# Reshaping a minibinder for a thioesterase-like protein

Our target was a thioesterase-like protein from Alphaproteobacteria.

Target sequence: MADMNDDGWFDSGRAVVRSDWIDYNGHMNVGYYVVAFDQATEAVCAHFGVGEAYRREANASMFVVEAHVTYDREVLEAAPLAFRSRIVDFDAKRFHLLHRMFHAEQGYLAATNELMCLHVDLAQRRSAPFPPVAMTKVQSLGEAHGRLAPTDGVGRSIRIRRR

Starting binder: SIRFRNKELPIEAYRFILRSLERKLERARRRRAEAEAEGADGEEIEALDAEIARLEAQYESAKRAFERLMERYGPDFLELYKQILKEYLS

Nothing here was measured in an experiment: all structures and binding effects were computational predictions.

## 1. Positions 3, 7 and 77

We began with arginine 3 to histidine, lysine 7 to glycine and phenylalanine 77 to tyrosine. Binding was predicted to improve, and this variant became the current lead.

Phe77 had lacked a steady partner, whereas Tyr77, with its added hydroxyl, hydrogen-bonded to target Ser61 and nestled against target Arg55, Phe63 and Leu122. But the whole binder also shifted, with its Ser1 and Ile2 replacing its Asn6 and Glu8 in hydrogen bonds to a target strand, so no single swap could take the credit.

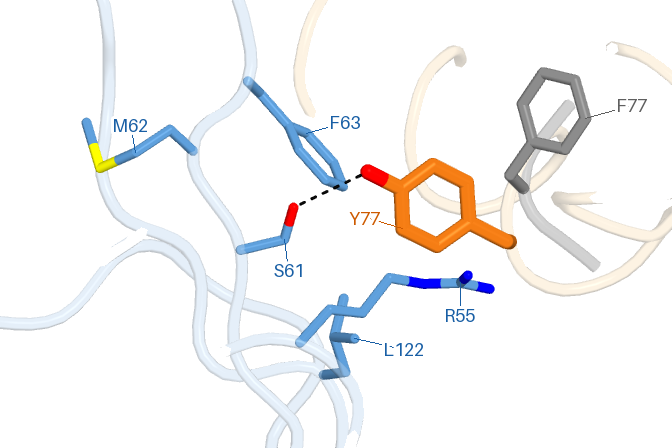
Phenylalanine 77 (gray) to tyrosine (orange), with target Arg55, Ser61, Phe63 and Leu122 in blue. The close-ups each come from a single predicted structure, whose polar contacts are dashed; some don't hold up in repeat predictions, and the text doesn't count them.

## 2. Position 80

Per the model, binding moved downward from the current lead after leucine 80 to alanine, and the swap was dropped.

Leu80, in the binder's third helix, had rested against target Phe63, Leu122 and Arg125. Alanine reached only Arg125, and binder Asp76 lost its salt bridge to that residue. A lone methyl group was probably too small to cover this largely hydrophobic patch.

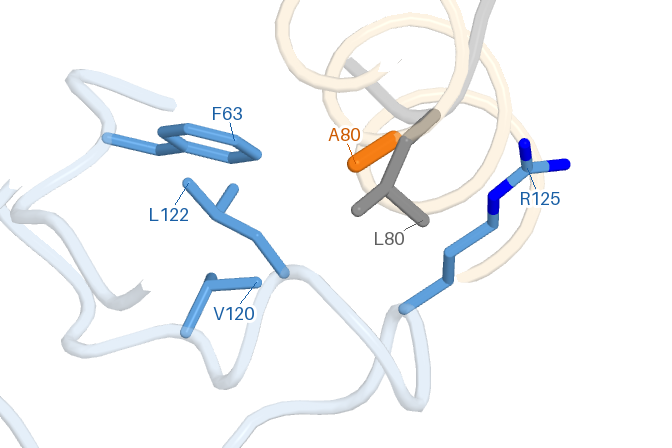
Leucine 80 to alanine, with target Phe63, Val120, Leu122 and Arg125.

## 3. Positions 2, 51 and 77

Next came isoleucine 2 to glutamine, glutamate 51 to leucine and tyrosine 77 to glutamate. In silico, affinity was on par with the current lead, which stayed in place.

Gln2 gave up a backbone hydrogen bond to target Val69, while Leu51 settled against target Tyr24. Glu77 lost the tyrosine's contacts with target Ser61 and Phe63 but formed a salt bridge with target Arg55. Gains and losses may have cancelled.

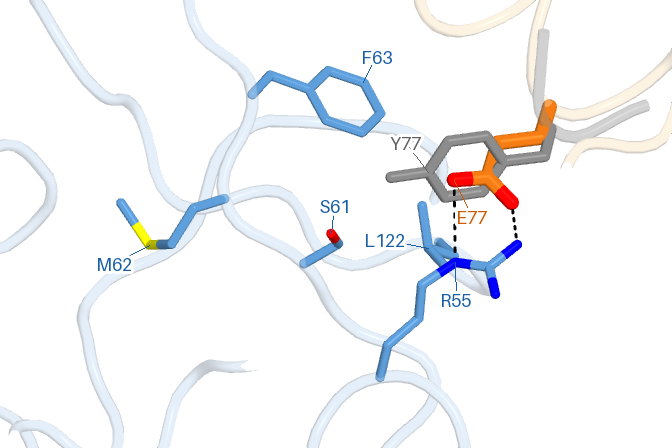
Tyrosine 77 to glutamate, with target Arg55, Ser61, Phe63 and Leu122.

## 4. Positions 5, 73 and 81

For the variant combining arginine 5 to glutamate, tyrosine 73 to proline and tyrosine 81 to lysine, predicted binding deteriorated sharply. None of these swaps was kept.

Glu5 lost touch with target Glu66, Pro73 only grazed target Arg55, and Lys81 lacked the tyrosine's hydrogen bond to the backbone of target Val64. Proline may also have disturbed the binder's second helix. Any of these could have contributed.

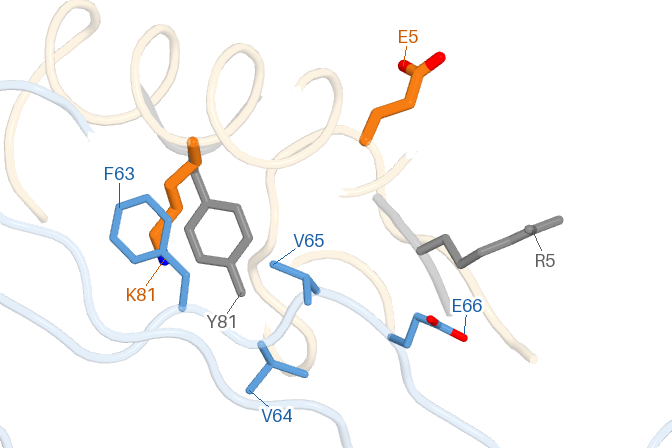
Tyrosine 81 to lysine and arginine 5 to glutamate, with target Phe63, Val64, Val65 and Glu66.

## 5. Position 13

After alanine 13 to arginine, modelled binding moved steeply downward, so the current lead kept its alanine.

Ala13, in the binder's first helix, had sat against target Val34. The variant could not be placed reliably on the target, leaving no new contacts to read. Most likely, a long, charged side chain did not fit a snug, nonpolar spot.

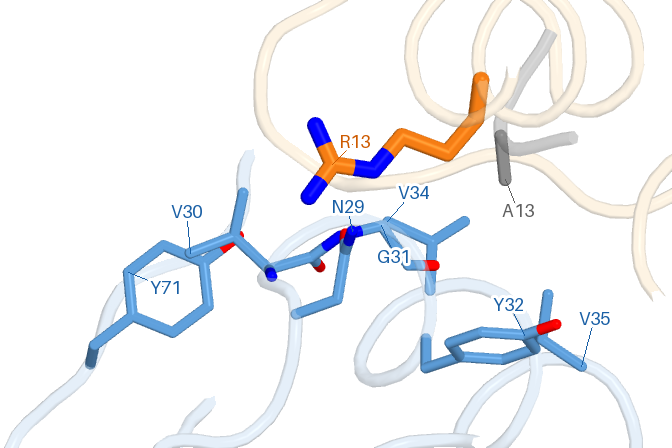
Alanine 13 to arginine, laid onto the earlier design's pose, with target Val30, Gly31, Val34 and Val35.

## 6. Positions 73, 80 and 90

This variant carried tyrosine 73 to arginine, leucine 80 to glutamine and serine 90 to alanine. Its computed affinity roughly matched the current lead's, and it was set aside.

Arg73 put a positive charge beside target Arg55, Gln80 kept only target Leu122 among the leucine's partners, and position 90 stayed out of contact. Why no penalty? Perhaps new salt bridges compensated, from binder Arg72 to target Glu52 and from binder Glu79 to target Arg125.

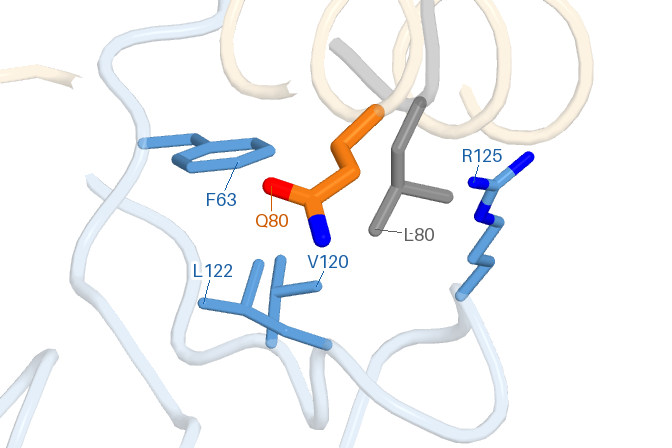
Leucine 80 to glutamine, with target Phe63, Val120, Leu122 and Arg125.

## 7. Positions 51 and 76

With glutamate 51 to methionine and aspartate 76 to glutamate, binding was expected to improve, and both swaps entered the current lead.

Glu51 had only brushed target Tyr24, whereas methionine, flexible and nonpolar, lay against that aromatic residue. Glu76 lost the aspartate's salt bridge to target Arg125, which gained a hydrogen bond from binder Gln83. Better cover for Tyr24 was a plausible explanation, though neither swap was tried alone.

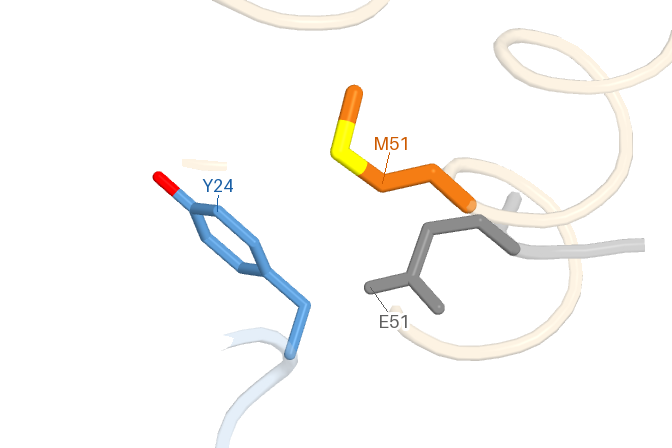
Glutamate 51 to methionine, beside target Tyr24.

## 8. Position 10

Per the model, proline 10 to valine moved binding upward relative to the current lead, and the valine was carried forward.

Both residues leaned on target Asp38, so the contacts did not explain the gain. Releasing proline's backbone constraint near the start of the binder's first helix might have helped, but that remained a guess.

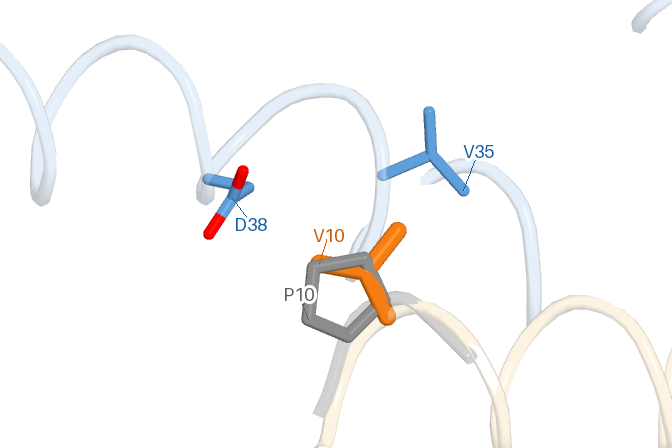
Proline 10 to valine, with target Val35 and Asp38.

## 9. Position 80

In silico, the leucine 80 to lysine variant's affinity declined relative to the current lead, so leucine stayed.

Lysine still reached target Leu122 and Arg125, but it lost target Phe63 and brought its positive charge near that arginine. Alanine and glutamine had lost Phe63 too, and only glutamine, accompanied by other swaps and new salt bridges, had escaped a penalty. That suggested a preference for hydrophobic bulk here.

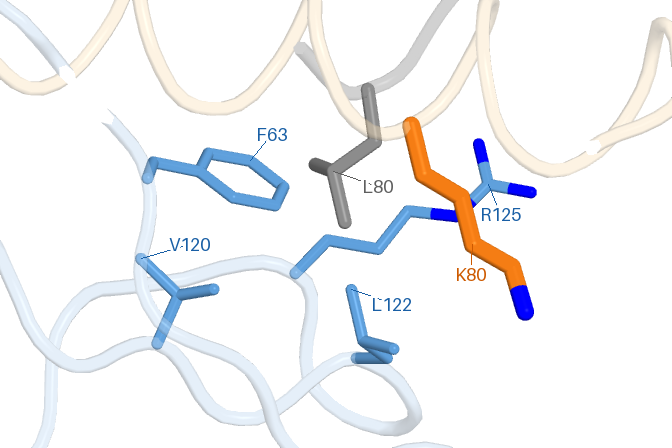
Leucine 80 to lysine, with target Phe63, Val120, Leu122 and Arg125.

## 10. Positions 1 and 81

For serine 1 to glycine together with tyrosine 81 to glycine, predicted binding deteriorated, and the current lead stood.

Gly1 lost the serine's hydrogen bond to target His68. Gly81 lost the bond to the backbone of target Val64 and most contact with target Phe63, from which binder Ile84 also withdrew. Removing the ring probably left a gap, and glycine tends to loosen a helix, though this variant could not separate the swaps.

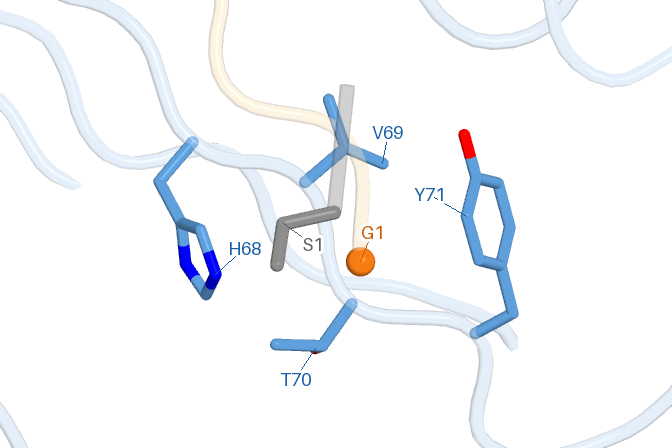
Serine 1 to glycine, with target His68, Val69, Thr70 and Tyr71.

## 11. Positions 16 and 61

After phenylalanine 16 to isoleucine and serine 61 to arginine in the binder, modelled binding moved neither up nor down. Neither swap was adopted.

Phe16 had covered target Val30 and Gly31, while isoleucine merely skimmed Val30. Arg61 replaced a hydrogen bond to target Asp20 with a salt bridge, which may have offset the lost cover.

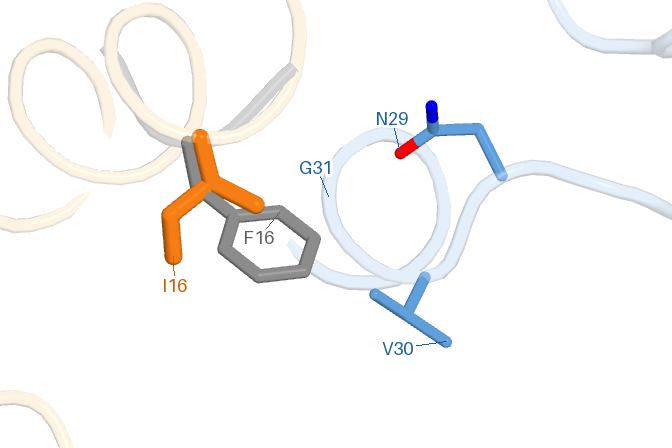
Phenylalanine 16 to isoleucine, with target Asn29, Val30 and Gly31.

## 12. Position 72

The arginine 72 to lysine variant's computed affinity was level with the current lead, which kept its arginine.

Arg72 had made only glancing contact with target Glu52 and Arg55, and lysine formed a salt bridge with Glu52. Such pairs often earn little when water competes for the charges, as may have happened here.

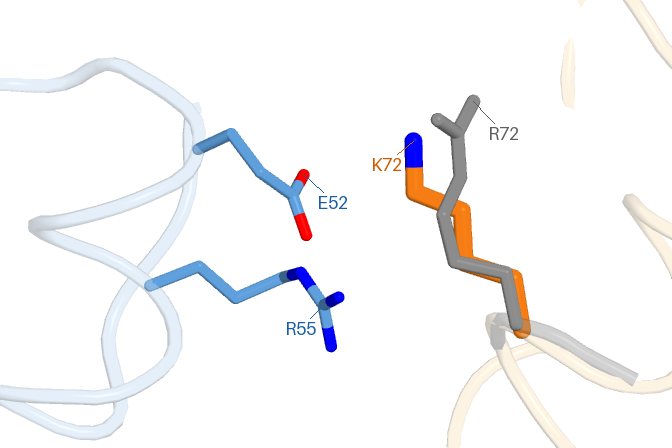
Arginine 72 to lysine, with target Glu52 and Arg55.

## 13. Positions 1 and 24

With serine 1 to glycine and lysine 24 to glutamine, binding was predicted to persist essentially unchanged, and the current lead remained.

Ser1's hydrogen bond to target His68 and Lys24's salt bridge to target Asp23 both disappeared, while binder Arg72 paired with target Glu52. Neither lost bond seemed essential. Since Gly1 was tolerated here, suspicion for variant 10 fell on the loss of binder Tyr81.

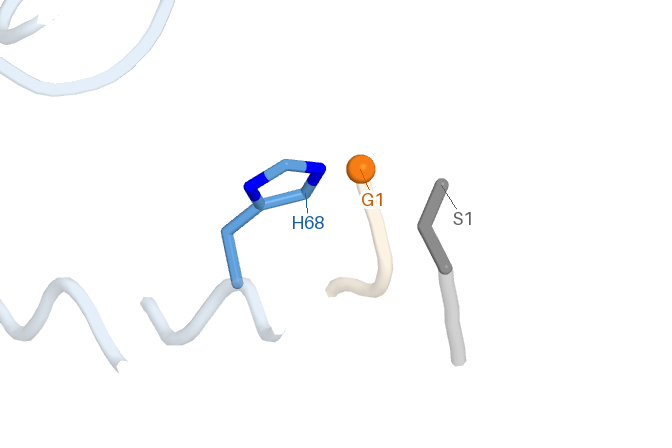
Serine 1 to glycine beside target His68, with the old binder laid onto the new pose.

## 14. Position 28

Per the model, alanine 28 to leucine moved binding in neither direction from the current lead, and it was not retained.

Alanine had made no lasting contact. Leucine reached target Tyr24, as did binder Leu55. With binder Met51 already against that residue, further cover perhaps had little to add.

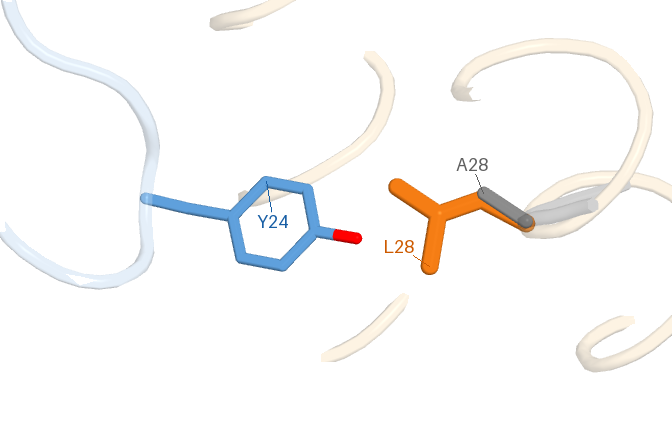
Alanine 28 to leucine, beside target Tyr24.

## 15. Positions 6 and 27

Then came asparagine 6 to serine and arginine 27 to glutamate. In silico, affinity was comparable to the current lead's, and both were left behind.

Neither position engaged the target steadily, before or after. Hydrogen bonds appeared from binder His3 to target His68 and between the backbones of binder Phe4 and target Ala67, without evident benefit.

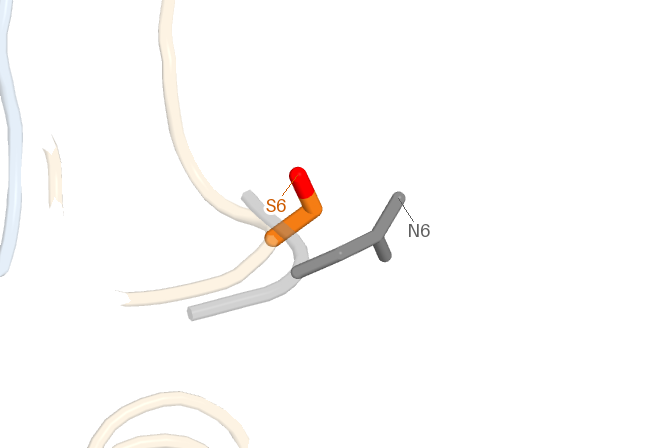
Asparagine 6 to serine, with no target residue near enough to draw.

## 16. Positions 24, 28 and 41

For lysine 24 to glutamine, alanine 28 to leucine and aspartate 41 to serine, predicted binding stayed about the same, so the current lead held.

Gln24 again gave up the salt bridge to target Asp23, binder Leu28 and Leu55 again met target Tyr24, and loop position 41 found no partner. The result echoed variants 13 and 14.

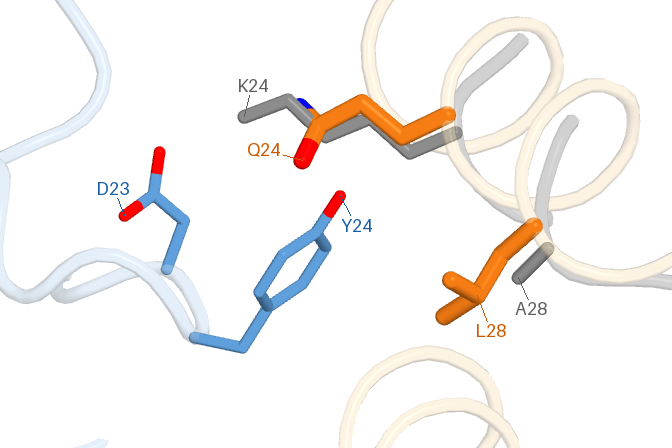
Lysine 24 to glutamine and alanine 28 to leucine, with target Asp23 and Tyr24.

## What this target wanted

The best design overall was variant 8, predicted to bind far better than the start. It carried His3, Gly7, Val10, Met51, Glu76 and Tyr77.

Final binder: SIHFRNGELVIEAYRFILRSLERKLERARRRRAEAEAEGADGEEIEALDAMIARLEAQYESAKRAFERLMERYGPEYLELYKQILKEYLS

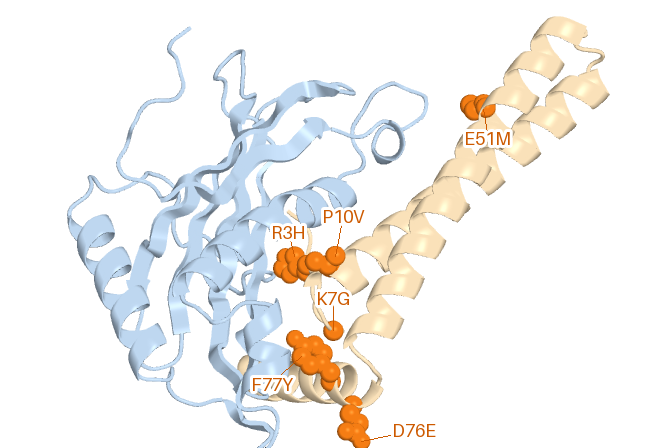
The final complex, with the target pale blue, the binder pale orange and side chains that differ from the start as orange spheres.

So what did the predictions favor? On the binder's third helix, they favored aromatic and hydrophobic side chains around target Phe63: Tyr77, Leu80, Tyr81 and Ile84. The tyrosines also supplied hydrogen bonds, to target Ser61 and the backbone of target Val64 respectively.

On the binder's first helix, they favored a small residue at 13 against target Val34, and valine over proline at 10, while binder Tyr14, Phe16 and Ile17 covered the same target helix. On the second, nonpolar Met51 against target Tyr24 belonged to a favorable pair of swaps.

They argued against arginine at binder position 13, against alanine or lysine at 80 and, less directly, against removing the ring at 81. Adding or removing outlying salt bridges, or crowding more side chains around target Tyr24, made little difference to predicted binding.